One threonine, in a loop of an N-acetyltransferase from Actinomycetes, gives this site its character: three consecutive residues of the starting binder bond to it through their backbones. Strands with aromatic side chains lie on one side of it, and helices and loops rich in charge surround the rest.

Target sequence: MDELTGVPDWGRLTWPRTTDRLTLRPATAEDADAMFAYRAIPSVAQWMTKLPTDVESWRSDFDKRSPYALVILLDGEPIGDLFLKTEDAWSQAEVREEAKDVFAEIGWCLAPAHEGKGLATEAVRDLLVACFDGLGLRRVVAHCFADNEPSWRLMERIGMRREAHTVRDTLHRDGQWYDGLTYALLADEWSQR

The binder is an 87-residue minibinder whose second and third helices, with the loop between them, make the contacts.

Starting binder sequence: GEDNFTEEDLEYLEQLAQQFPGSEEVMRAFADFMRARRDVAFAEDGFGDHPSALANRGRRMRLRQAHQEFMDALEEAEERLASGELQ

The threonine is target T49, bonded by the backbones of binder G48, D49 and H50. In the binder's helix 2, R35 forms salt bridges with target D88 and D101, D39 pairs with target K85, and F42 rests against target Y68, F83 and K85. In helix 3, A53, L54 and A55 line up along target D169, T166 and H143. Every structure here, and every gain, loss or tie, is a computed estimate; nothing has been measured. Each round is compared with the baseline, the best design so far.

The first round makes four substitutions: F42->K and D45->E in helix 2, A53->V and M61->Q in helix 3. Together they are predicted to be strongly deleterious. In the baseline, F42 covers Y68, F83 and K85, A53 sits against D169, and D45 and M61 make only slight contact with K50 and W90. The model places none of the four new side chains with confidence. A likely factor is K42, which puts a positive charge where an aromatic ring had lain beside target K85, but the round cannot separate it from its partners. The baseline stays as it is.

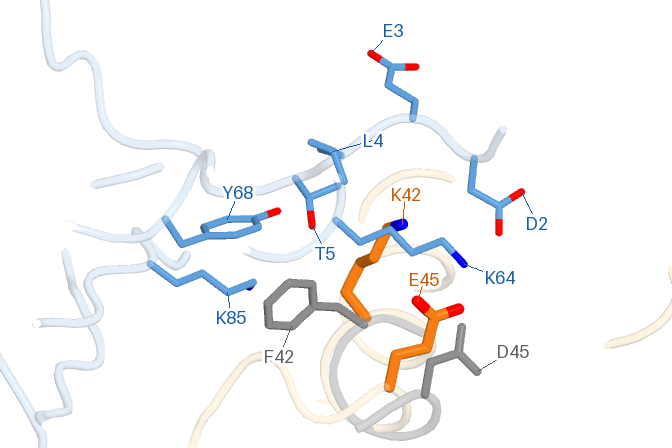
F42->K and D45->E in the binder, old side chains gray and new ones orange, with target residues D2, E3, L4, T5, K64, Y68 and K85 in blue. Each close-up shows one of several predicted models, with close polar atoms joined by dashes; the text follows the consensus of the predictions, so the two can differ.

Next come R35->M in helix 2 and D49->E in the loop. Computed binding goes down sharply, and neither substitution is kept. R35 had paired with D88 and D101; M35 only rests against T5. E49 keeps the salt bridge to target R39 and the contacts with M48 and F83, and it stays close to the like-charged D81, but its backbone bonds to T49 are gone. The loss of R35's charge probably hurts, since methionine cannot answer two acids, though the missing T49 bonds may matter as much.

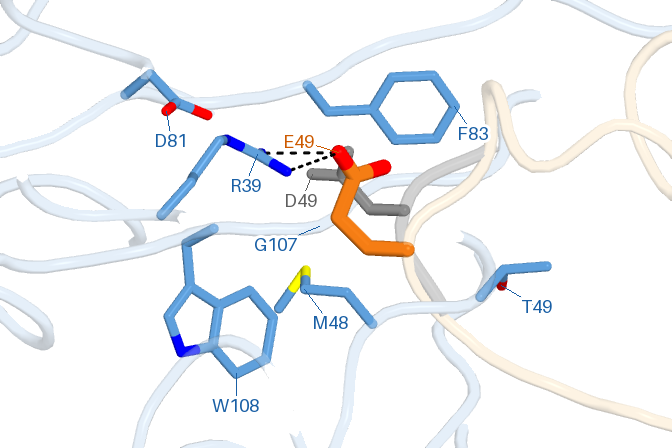
D49->E in the binder, with target residues R39, M48, T49, D81, F83, G107 and W108 drawn.

The third round pairs F47->H in the loop with A53->S at the start of helix 3. The result is inferior by the score, so the baseline is unchanged. F47 lies over target D61 and K64, while H47 reaches only K64. S53 keeps its contact with D169, and nearby H50 and P51 even gain contacts with H143 and T170. Histidine's smaller, more polar ring may cover this patch less well, but the contacts do not settle which substitution costs more.

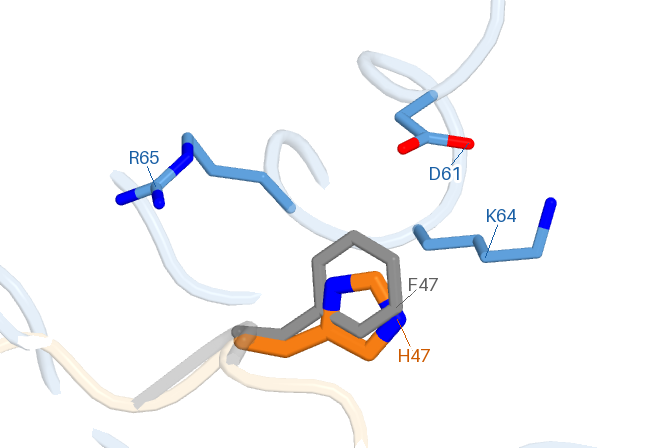
F47->H in the binder, with target residues D61, K64 and R65 drawn.

Helix 3 then takes four substitutions at once: A53->L, L54->Y, A55->S and R62->K. The set is predicted to be deleterious, and it is dropped. L53 only grazes D169, Y54 loses the contact L54 had with T166, and S55 loses the one A55 had with H143. K62 does better, staying against W90 and adding a hydrogen bond to the backbone of D88. The weakened contacts at 53 to 55 plausibly outweigh that gain, with no telling which of the three matters most.

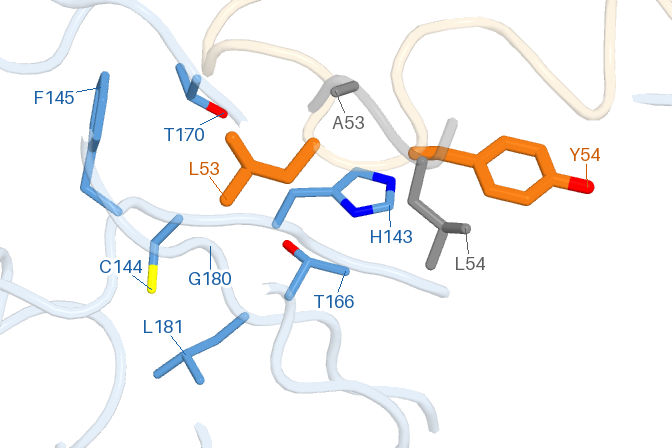
A53->L and L54->Y in the binder, with target residues H143, C144, F145, T166, T170, G180 and L181 drawn.

R28->Q in helix 2 and D49->P in the loop follow. Computed binding goes up, and both substitutions enter the baseline. Position 28 has little contact either way, a light touch on E97 before and on K100 after. At 49, the aspartate's salt bridge with R39 and its backbone bonds to T49 disappear, as does its like-charge proximity to D81; P49 sits instead against F83, E105 and G107. R35 keeps its acidic partners while shifting toward T5 and the backbone of T86. An uncharged residue beside D81 may be part of the benefit, though R28->Q is not tested alone.

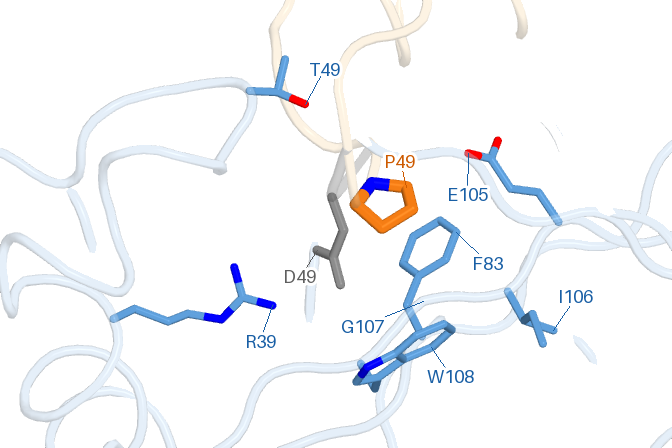
D49->P in the binder, with target residues R39, T49, F83, E105, I106, G107 and W108 drawn.

On the new baseline, R35->Y is combined with Q65->N in helix 3. This is inferior by the score and goes no further. Y35 keeps the contact with T5 but loses the salt bridges to D88 and D101 and the bond to the backbone of T86. N65 only brushes W90, which Q65 had rested against, and R57 gains a salt bridge with D169. The uncharged tyrosine's inability to pair with the two acids is the likelier cost.

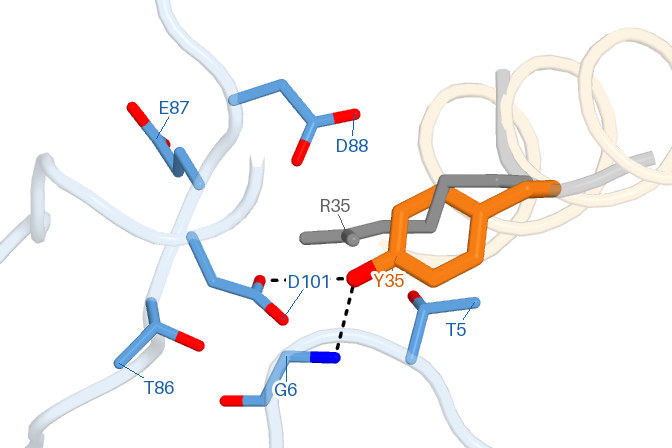
R35->Y in the binder, with target residues T5, G6, T86, E87, D88 and D101 drawn.

The next round joins R38->L in helix 2 to G46->P at the start of the loop. The pair is predicted to be strongly deleterious, and the baseline holds. R38 lies against target E3 and T5 and forms a salt bridge with E3; G46 lightly touches T49, K50 and R65. Neither replacement is placed confidently. Leucine cannot pair with E3, which may explain part of the drop, but the proline could be equally to blame.

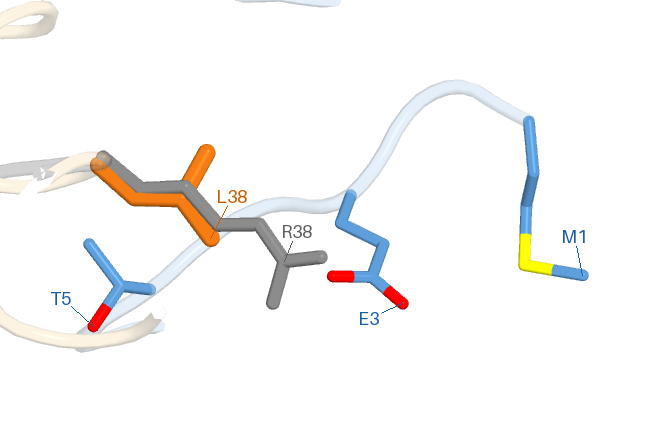
R38->L in the binder, with target residues M1, E3 and T5 drawn.

Q65->N returns, now with E69->N further along helix 3. The round is predicted to be neutral, and the baseline is left alone. N65 again has only a slight contact with W90, and N69 gives up E69's salt bridge with R96 for a light touch. This edge of the interface seems tolerant, and the result makes Q65->N an unlikely culprit in the earlier round with R35->Y.

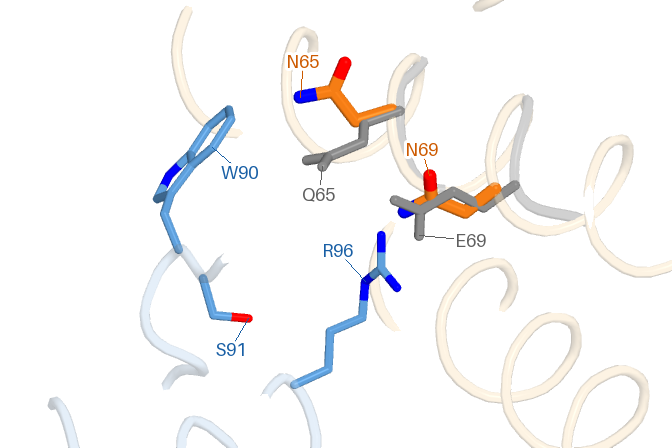
Q65->N and E69->N in the binder, with target residues W90, S91 and R96 drawn.

Two charged residues of helix 2 change together in D32->T and R35->L. Computed binding goes down, and neither is adopted. T32 loses the salt bridge D32 made with K100 and finds no lasting contact. L35 rests against E3 and T5 but no longer pairs with D88 and D101. R38 gains bonds to the backbones of M1 and E3, while R59 loses its salt bridge with E87. Removing charge opposite charged partners is a reasonable explanation, shared between the two positions.

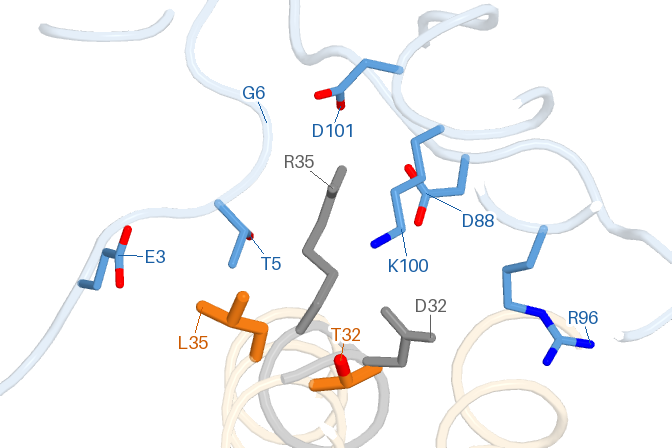
R35->L and D32->T in the binder, with target residues E3, T5, G6, D88, R96, K100 and D101 drawn.

The loop is next, with G48->L and H50->F on either side of P49. The pair is superior by the score and joins the baseline. L48 keeps its backbone bond to T49 and adds contact with F83. F50 stays against H143, extends to C144 and F145, and bonds to T49 through its backbone. P49's contact with E105 and S52's hydrogen bond to H143 are lost. More nonpolar surface against the aromatic strands probably helps, with the credit shared.

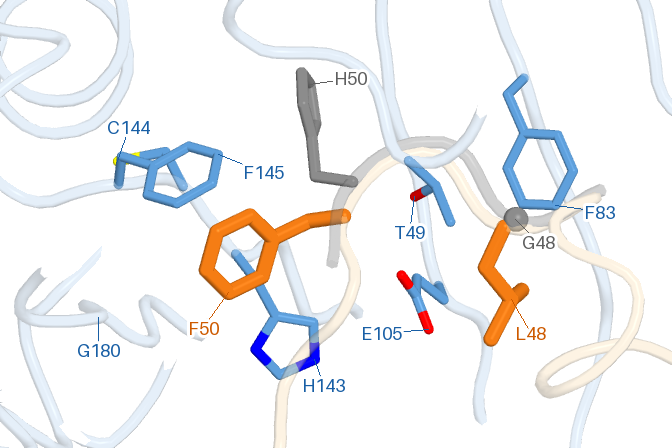
H50->F and G48->L in the binder, with target residues T49, F83, E105, H143, C144, F145 and G180 drawn.

R35->F now comes with G46->V. The round is predicted to be strongly deleterious, so the baseline does not move. F35 retains only the contact with T5, without the salt bridges to D88 and D101. V46 gains a backbone bond to T49 and rests against K50, yet these additions do not rescue the design. The lost positive charge is again a plausible cause, though V46 may contribute.

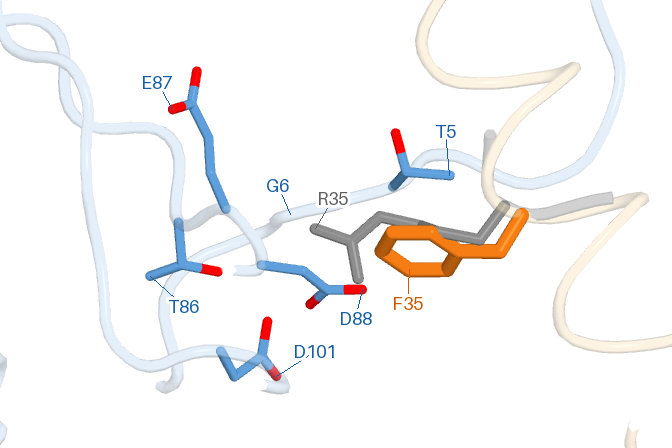
R35->F in the binder, with target residues T5, G6, T86, E87, D88 and D101 drawn.

D32->N is then tried with M61->Q. The two are predicted to be neutral, and the baseline stands. N32 replaces the salt bridge to K100 with a hydrogen bond, and Q61 keeps M61's place against W90. R35 shifts from T5 and the T86 backbone toward K100. Asparagine, still polar, appears to be an adequate partner for K100.

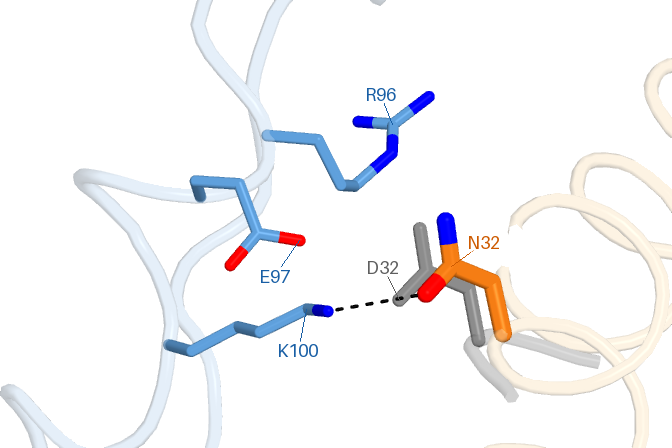
D32->N in the binder, with target residues R96, E97 and K100 drawn.

The same two substitutions return with two more in helix 3: D32->N, G58->R, M61->Q and A66->Q. This time computed binding goes up, and all four become part of the baseline. N32 and Q61 behave as before. R58 adds only a slight touch on W90, while Q66 gains contact with R96 where A66 had none. Elsewhere, L10 meets M1 and Q28 bonds to E97. Since D32->N and M61->Q alone are neutral, the gain seems to depend on G58->R, A66->Q or both; the longer, polar Q66 has the clearer new contact.

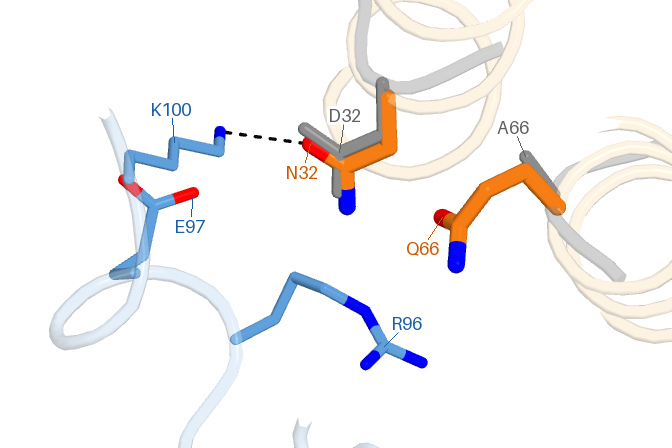
D32->N and A66->Q in the binder, with target residues R96, E97 and K100 drawn.

R37->K in helix 2 and F47->L in the loop make up the following round. It is predicted to be neutral, and the baseline is retained. K37 loses a faint contact with M1. L47 gives up D61 but still covers K64 and R65, and F42 gains contact with T5. A nonpolar side chain at 47 may be enough, even without the ring.

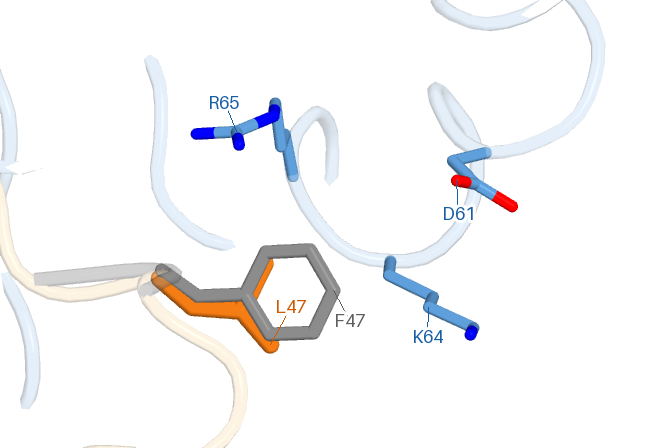
F47->L in the binder, with target residues D61, K64 and R65 drawn.

Finally, N32->Q is paired with P49->F. The combination is inferior by the score and is not carried forward. Q32 swaps the hydrogen bond to K100 for contact with R96. F49 keeps the backbone bonds to T49 and reaches many more residues, among them R39, M48, D81, W108 and C109. The contacts at 49 therefore do not explain the drop; the lost K100 bond may contribute, as may the loss of Q28's bond to E97 and L10's contact with M1.

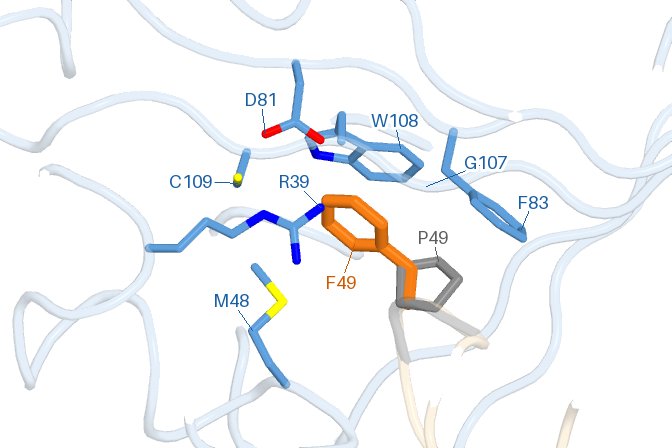
P49->F in the binder, with target residues R39, M48, D81, F83, G107, W108 and C109 drawn.

The best design overall is thus the starting binder with R28->Q, D32->N, G48->L, D49->P, H50->F, G58->R, M61->Q and A66->Q. It is predicted to be far superior to the start, with a confidently modelled interface.

Final binder sequence: GEDNFTEEDLEYLEQLAQQFPGSEEVMQAFANFMRARRDVAFAEDGFLPFPSALANRRRRQRLRQQHQEFMDALEEAEERLASGELQ

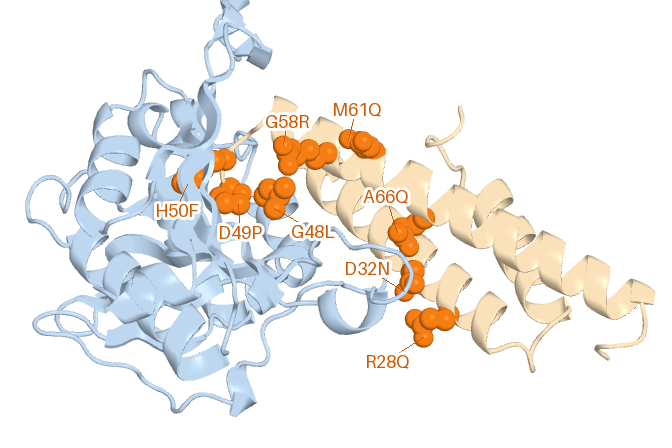
The whole final complex, target pale blue and binder pale orange, with the side chains that differ from the start shown as orange spheres.

For this target, the predictions favor a positive side chain at binder 35, facing D88 and D101. Methionine, tyrosine, leucine and phenylalanine there all belong to losing rounds, though never alone. Arginine at 38, near E3, and an aromatic at 42, over Y68 and F83, also look worth keeping, on the thinner evidence of one mixed round each. At 32, a polar residue that bonds to K100 is favored, and asparagine serves.

The loop around T49 wants compact, nonpolar chemistry: leucine at 48, proline at 49 and phenylalanine at 50 are all in the best design. At 49, glutamate and phenylalanine both appear in losing rounds, so neither added charge nor added bulk is favored. Position 47 accepts leucine as well as phenylalanine, while histidine is doubtful. Position 46 is best left as glycine, since proline and valine both fall in strongly losing rounds, each beside another risky change.

In helix 3, alanine at 53 is the safest choice, as valine, serine and leucine all sit in losing sets. Positions 65 and 69 are more forgiving, and glutamine at 66, near R96, is a promising addition. Above all, the predictions advise against trading R35's charge for nonpolar contact, and against judging a substitution by how many residues it touches.